The target was a PemK family transcriptional regulator from Paenibacillus polymyxa: MNATLERERVDAKLIKKFDVWMADLGKPEGSVQAGVRPVMVISNNIGNRFSPVVVVVPITAQIQKAKLPTHVLMRKEDCGIDRDSVVQFEQHITILKDKLSVKFFEAPAKYRTVMNDALHMSTADI

The starting binder was a 114-residue nanobody (VHH): QVQLVESGGGLVQAGGSLRLSCAASGSSISDLDIGWYRQAPGKQRELVAAIMTDGGKFYADSVKGRFTLSRDNAKNTVYLQMNSLKPEDTAVYYCNVLGGGNYWGQGTQVTVSS

Predicted structure:
């Protein structure tokens, strides 16, 4: 009965670290980002495959906000988007996978080091 | 209370273009996060494009490079410019406030013939 194994190879929703999705973050709570908004996945791909949840961070085109070491600027030319955008790696939000509705793009490989550094900084003991 | 009305659909041959309009009343379009959704027969409604109040525009992979959002605050309208249309784009198109849930209009039919 190998049909079940073949079905297990086909994921209905492929969620990868540093992919950008539309997500329903629920109701506002203090300064935490809320509502239906674009987010970047920051959980690792083992968790993204096997866990019912993922961890995400918000993205904003309001690039004039205070720049923290945990903020990463993505240039529109690199990502095929219409505006430069900032990923705010300090704003971790855990959500169910079914709260992700549509994938927009994957962060270009050239951003991986700076994004991992910002993510590390967001939890560093300093 | 915001109301959104879709228009601009029609029949077009593959490779053609259409411009859809999402006209708002009861609130300023500049204060709304707006999504364009489509629903083909027998399928679930899917988000294809979103324009955020911060100016960010996002597109599903299936329409990226072919569909373009714009906002005209004077006309209180969001536009979806649809170029290089394919038969797979055939659907009823809806605009809605992101997270708006229960506020679906009649939509506008887009039919792309091969």
């Amino acid at each position: 009965m190998n049909a079940t194994l073949e079905r297990e190879r086909v994921d209905a929703k492929l969620i990868k670290k540093f992919d950008v999705w539309m997500a329903d973050l629920g109701k506002p709570e203090g300064s935490v980002q809320a509502g239906v908004r674009p987010v970047m996945v920051i959980s690792n791909n083992i968790g993204n495959r096997f866990s019912p949840v993922v961890v995400v961070v918000p993205i904003t085109a309001q690039i004039q906000k205070a720049k923290l070491p945990t903020h990463v600027l993505m240039r529109k030319e690199d990502c095929g988007i219409d505006r430069d955008s900032v990923v705010q790696f300090e704003q971790h939000i855990t959500i169910l996978k079914d709260k992700l509705s549509v994938k927009f793009f994957e962060a270009p490989a050239k951003y991986r080091t700076v994004m991992n550094d910002a993510l590390h900084m967001s939890t560093a003991d300093i | 209370q915001v109301q959104l009305v879709e228009s601009g659909g029609g029949l077009v041959q593959a490779g053609g273009s259409l411009r859809l309009s999402c006209a708002a009343s009861g609130s300023s379009i500049s204060d709304l996060d707006i999504g364009w959704y489509r629903q083909a027969p027998g399928k679930q409604r899917e988000l294809v494009a979103a324009i955020m109040t911060d100016g960010g525009k996002f597109y599903a992979d299936s329409v990226k490079g072919r569909f373009t959002l714009s906002r005209d605050n004077a006309k209180n309208t969001v536009y979806l410019q649809m170029n290089s249309l394919k038969p797979e784009d055939t659907a009823v198109y809806y605009c809605n406030v992101l997270g708006g849930g229960n506020y679906w209009g009649q939509g506008t039919q887009v039919t792309v013939s091969s």

Numbering is sequential along each chain and follows no antibody scheme. Every verdict on binding here came from a prediction, as did every structure, and nothing was measured.

The site combined a largely hydrophobic patch on the target's strands (Met22, Val36, Pro38 and Phe104, with Arg37 alongside) and loop residues including Ala61, Asp82 and Val102. In the starting model, the binder's CDR2 supplied Met52, Asp54, Lys57 and Phe58, joined by Asp33 from CDR1 and Leu98 from CDR3. From the framework, Leu47 rested against target Met22 and Val102, and Lys64 hydrogen-bonded to the backbone of target Phe104.

## Step 1: M52R and F58V

The interaction made by the M52R/F58V variant was predicted to lose much of its strength against the starting design. Binder Met52 had lain against target Arg37 and Pro38, and Phe58 against target Pro38 and Phe104. The variant could not be placed reliably on the target. An arginine beside target Arg37 may have been repelled, and valine would cover less surface than a phenyl ring, but either change could have been responsible.

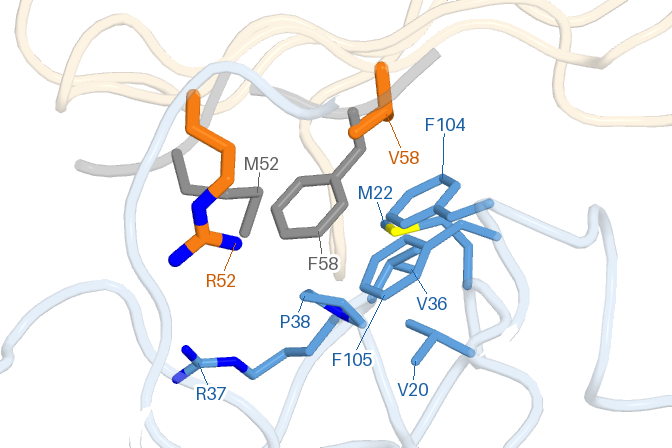
M52R and F58V near target Arg37, Pro38 and Phe104, with old side chains in gray, new ones in orange and target residues in blue. In every panel, a dashed line is a polar contact in that particular model; the text goes by what most predictions agree on, which may be fewer bonds.

## Step 2: G56K and Y59W

Introduced into the binder, G56K and Y59W gave a severely compromised predicted affinity. Both CDR2 positions had been peripheral, with Gly56 grazing target Asp82 and Arg83, and Tyr59 grazing target Lys103 and Phe104. No dependable complex emerged. Such light contacts did not explain the loss, although the loop may have needed glycine's flexibility or lacked room for larger residues.

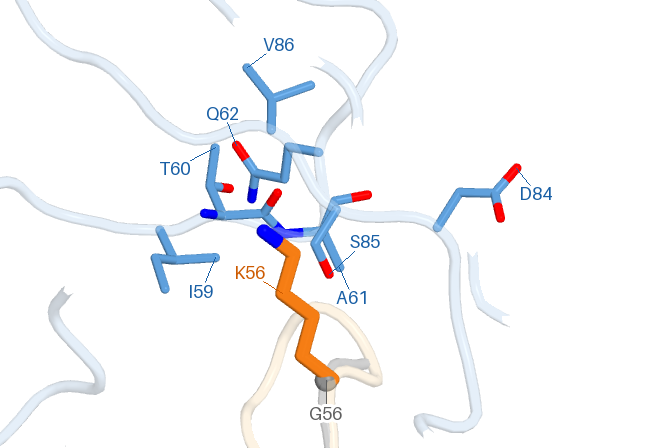
G56K overlaid on the earlier design's pose, near target Ile59, Thr60 and Ala61.

## Step 3: D33P and L98F

One would expect the D33P/L98F variant to bind far more weakly than the current lead, still the starting design. Binder Asp33 had formed a salt bridge with target Arg37, while Leu98 sat against target Met22 and Val36. The variant's position was left uncertain. Proline removed the charge and could have distorted the backbone, and phenylalanine may have fitted poorly in leucine's place.

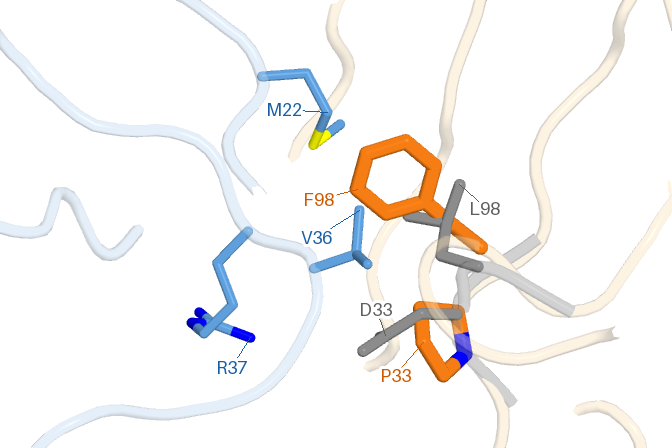
D33P and L98F overlaid on the earlier pose, with target Met22, Val36 and Arg37.

## Step 4: K57R and F58I

With K57R and F58I, the modelled interaction became much weaker. Binder Lys57 had engaged target Asp82 through packing, a salt bridge and a backbone hydrogen bond, and no trustworthy arrangement replaced this. Arginine kept the charge but changed its geometry. Isoleucine, like valine before it, put a branched aliphatic group at position 58, so the missing ring was a plausible cause.

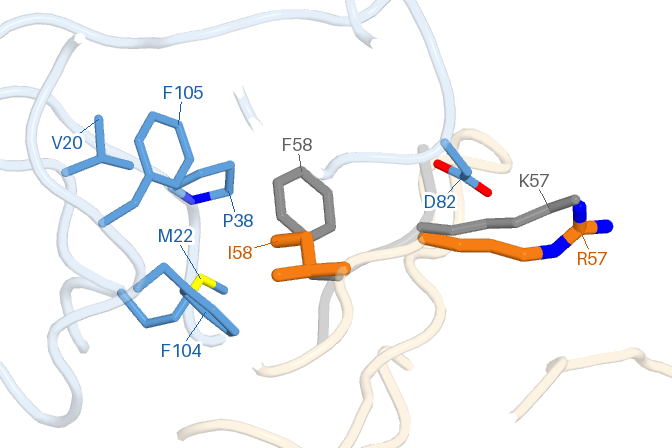
K57R and F58I with target Pro38, Asp82 and Phe104.

## Step 5: G56A and L98I

G56A and L98I together left the computed affinity greatly reduced. These were modest chemical changes, yet the binder no longer had a well-defined placement. Isoleucine branches closer to the backbone than leucine and may have met target Met22 and Val36 less well. Alternatively, even a methyl group at binder position 56 may have disturbed the CDR2 turn.

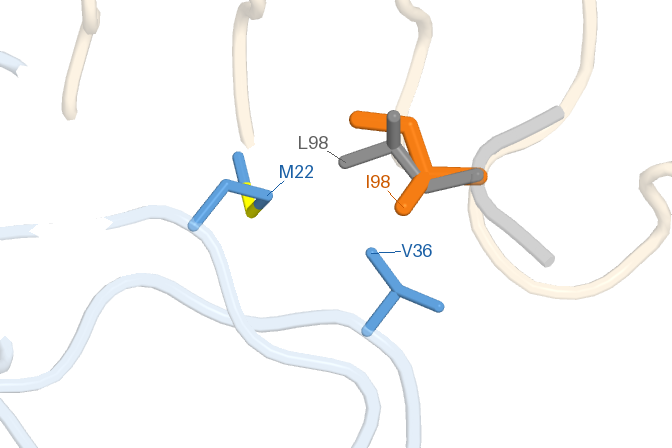
L98I overlaid on the earlier pose, beside target Met22 and Val36.

## Step 6: G56R and F58Y

The G56R/F58Y variant was expected to bind much more weakly than the current lead, and its contacts could not be assigned with confidence. Tyrosine preserved the ring that had met target Pro38 and Phe104, adding only a hydroxyl. Arginine in place of binder Gly56 was the more drastic change and the likelier suspect, though this pair could not establish that.

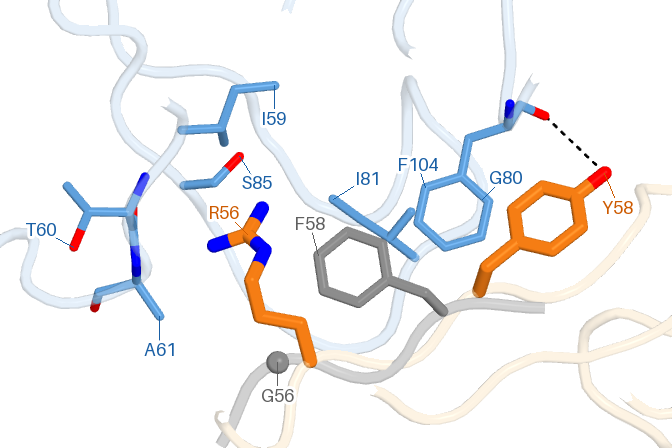
G56R and F58Y with target Ile59, Ala61, Ile81 and Phe104.

## Step 7: D54I and K57R

The interaction of the D54I/K57R variant fell far below the current lead's in predicted strength. Binder Asp54 had rested on target Ala61 and hydrogen-bonded to its backbone, a bond that an isoleucine side chain cannot make. Arginine may also have upset the fit at target Asp82. Without a reliable model of the complex, both explanations remained inferences.

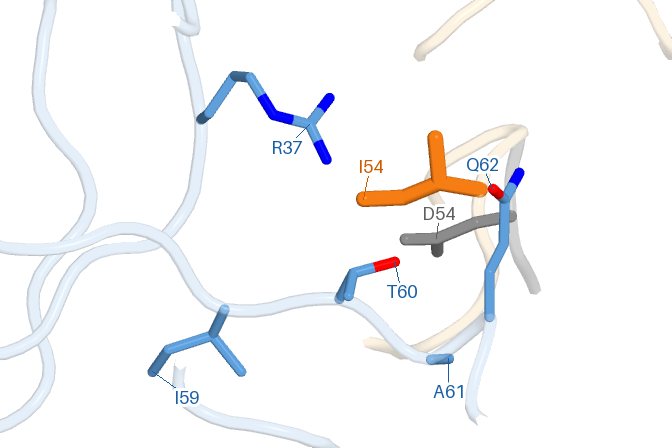
D54I overlaid on the earlier pose, near target Thr60, Ala61 and Gln62.

## Step 8: G55D and Y59I

Substituting G55D and Y59I sharply lowered the predicted affinity. Binder Gly55 had only brushed target Asp82 and Arg83, and Tyr59 had been similarly marginal. The variant found no convincing binding mode. Little direct contact was at stake, so a change in CDR2 shape was one possible reason.

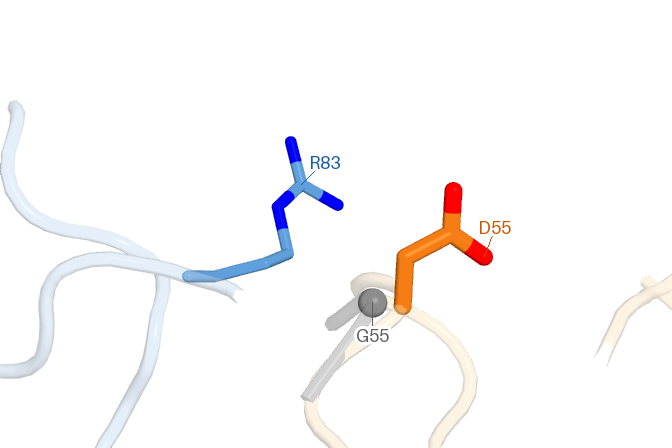
G55D overlaid on the earlier pose, beside target Arg83.

## Step 9: K57I and L98Q

One would expect the K57I/L98Q variant to hold the target far less tightly than the current lead. Its placement was unresolved. Isoleucine could not keep the salt bridge to target Asp82, while glutamine brought a polar amide to the position facing hydrophobic target Met22 and Val36. This step alone could not separate the two effects.

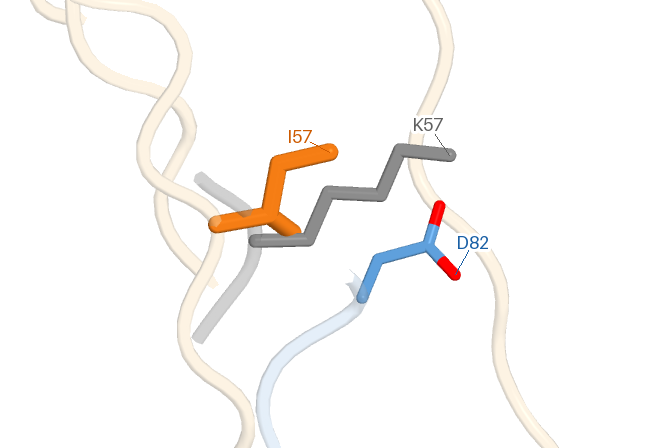
K57I beside target Asp82.

## Step 10: K57I and Y59H

The interaction made by the K57I/Y59H variant gained predicted strength, and it became the current lead. Binder Ile57 still lay against target Asp82, without the salt bridge or backbone hydrogen bond. His59 made only glancing contact with target Asp82, Lys103 and Phe104. In this design, binder Asp54 also hydrogen-bonded to target Thr60 and leaned on Gln62 while keeping its hold on Ala61.

CDR2 may therefore have settled more favorably, though neither substitution could be credited alone. The salt bridge appeared dispensable, which pointed to L98Q as the likelier problem in step 9.

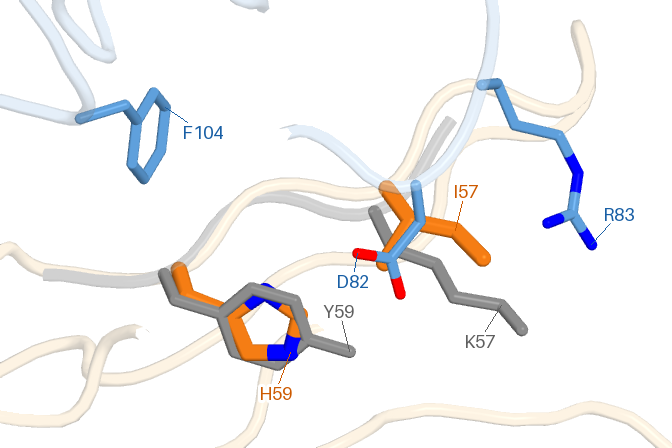
K57I and Y59H with target Asp82, Arg83 and Phe104.

## Step 11: D54T and G55P

Introduced into the new lead, D54T and G55P badly compromised the computed affinity. No reliable complex was obtained. Threonine lacks aspartate's carboxylate and may have failed to reproduce the hydrogen bonds to target Thr60 and Ala61. Proline would also have restricted the neighboring binder backbone, where glycine had lightly touched target Ala61 and Arg83.

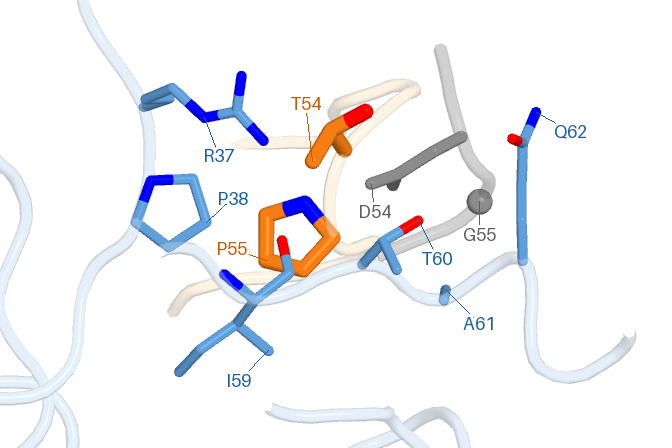
D54T and G55P overlaid on the earlier pose, near target Thr60, Ala61 and Gln62.

## Step 12: H59Y and G100N

The H59Y/G100N variant was expected to bind more tightly than the current lead and replaced it, carrying Ile57 forward. The restored binder Tyr59 only skimmed target Asp82 and Phe104, and CDR3 position 100 had no persistent target contact as either glycine or asparagine. The contacts did not explain the gain or show which substitution produced it.

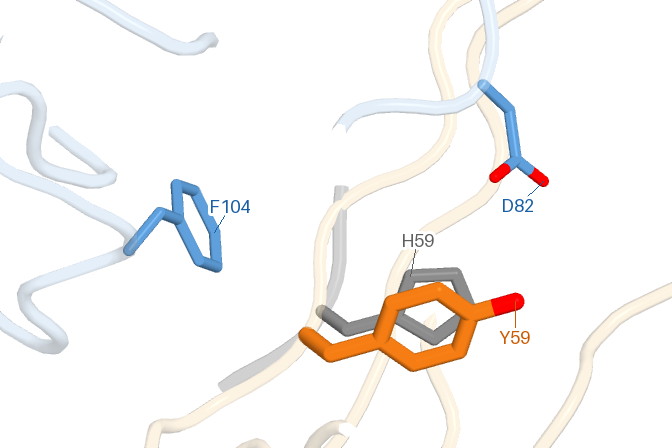
H59Y beside target Asp82 and Phe104.

## Step 13: G56D and I57F

With G56D and I57F, the modelled interaction lost a great deal of strength. Binder Gly56 had just reached target Ala61, and Ile57 had rested on target Asp82. The variant had no clear placement. Aspartate could have strained the turn or been repelled by target Asp82, and phenylalanine may have been too bulky at position 57.

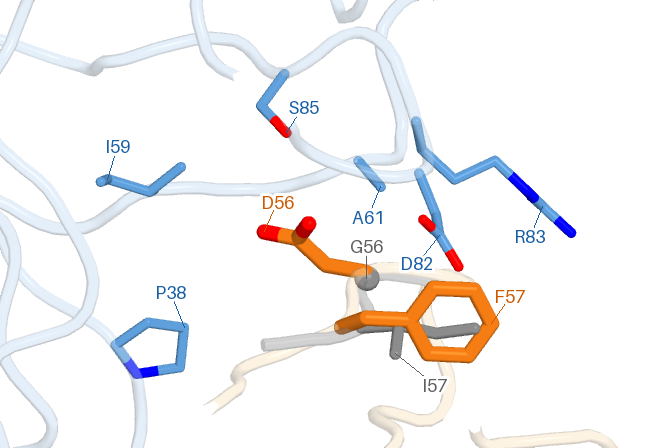
G56D and I57F overlaid on the earlier pose, near target Ala61, Asp82 and Arg83.

## Step 14: D54T and I57K

D54T combined with I57K gave a much poorer predicted affinity. The new contacts were uncertain, so there was no evidence that lysine recovered its salt bridge to target Asp82. Losing binder Asp54's hydrogen bonds to target Thr60 and Ala61 was again a plausible cost, as was giving up Ile57.

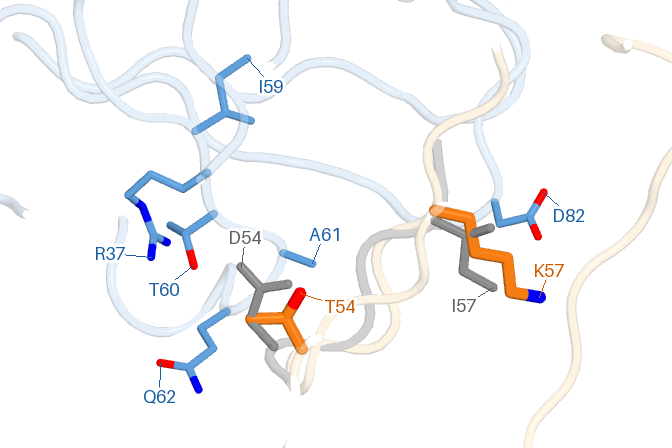
D54T and I57K overlaid on the earlier pose, with target Thr60, Ala61 and Asp82.

## Step 15: S28A and F58Y

One would expect the S28A/F58Y variant to bind about as tightly as the current lead, which was retained. Binder position 28, in CDR1, made no lasting target contact before or after. Tyr58 covered target Pro38, Phe104 and Phe105 just as Phe58 had in the lead. This suggested that either ring could serve, and cast further suspicion on G56R in step 6, although the background differed.

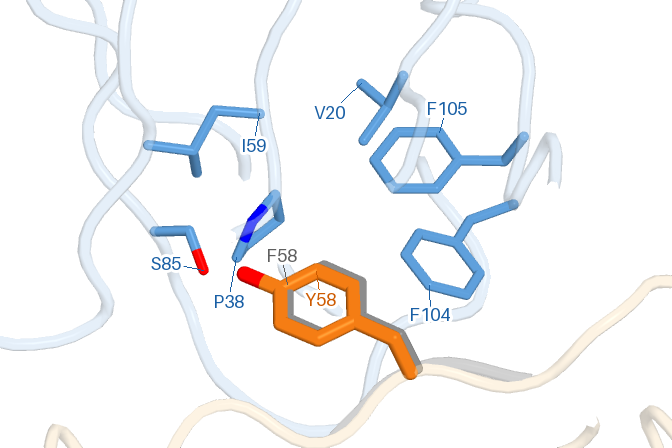
F58Y with target Pro38, Phe104 and Phe105.

## Step 16: G55D and I57K

The interaction made by the G55D/I57K variant was predicted to be far weaker than the current lead's. Yet binder Lys57 regained its salt bridge and backbone hydrogen bond to target Asp82, Asp55 pressed against target Arg83, and Asp54 added a backbone hydrogen bond to that arginine. These contacts did not account for the loss. Loop strain or the cost of stripping water from charged groups may have outweighed them.

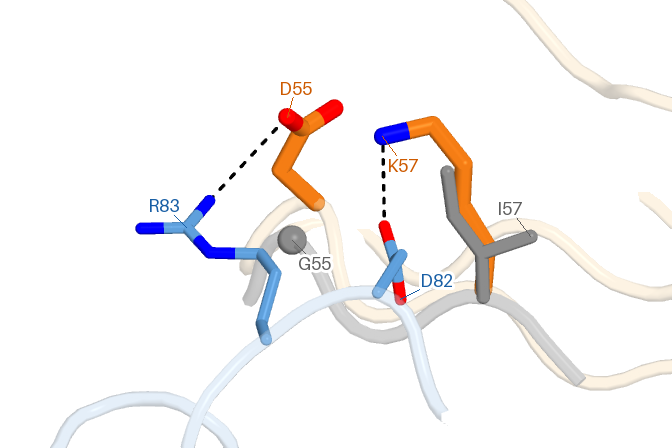
G55D and I57K with target Asp82 and Arg83.

## The resulting design

The best design came from step 12, carried K57I and G100N, and was predicted to bind far better than the start: QVQLVESGGGLVQAGGSLRLSCAASGSSISDLDIGWYRQAPGKQRELVAAIMTDGGIFYADSVKGRFTLSRDNAKNTVYLQMNSLKPEDTAVYYCNVLGNGNYWGQGTQVTVSS

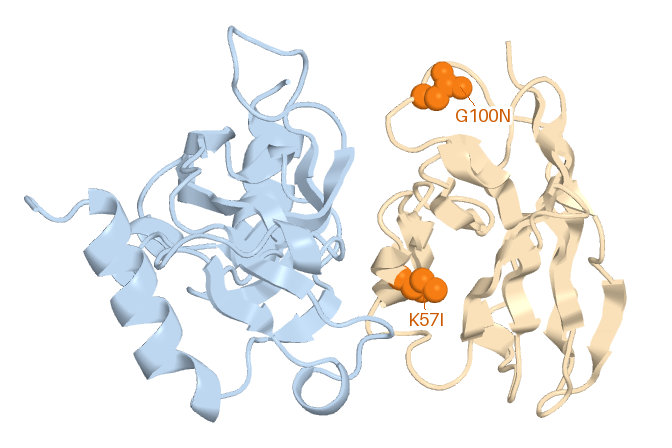
The whole final complex, with the target in pale blue, the binder in pale orange and the side chains changed by K57I and G100N as orange spheres.

In this confidently modelled complex, the predictions favored hydrophobic cover for the target's strands. Binder Leu47 met target Met22 and Val102, Met52 met Arg37 and Pro38, and Leu98 met Met22 and Val36. Binder position 58 suited an aromatic ring, phenylalanine or tyrosine, against target Pro38, Phe104 and Phe105.

The favored polar contacts were hydrogen bonds, from binder Asp54 to target Thr60 and the Ala61 backbone, and from binder Lys64 to the target's Phe104 backbone. Salt bridges seemed less important: the best design had isoleucine facing target Asp82, and binder Asp33's bridge to target Arg37 was no longer among its contacts. Leu47 and Lys64 were never varied, and Asn100's contribution remained unclear.

The predictions disfavored every variant that replaced binder Asp33, Met52, Asp54, Gly55, Gly56 or Leu98, or removed the ring at position 58, though all those changes came in pairs. On balance, they favored keeping the glycine-rich CDR2 turn and the shapes of the hydrophobic side chains, and avoiding added charge at positions 55 to 57.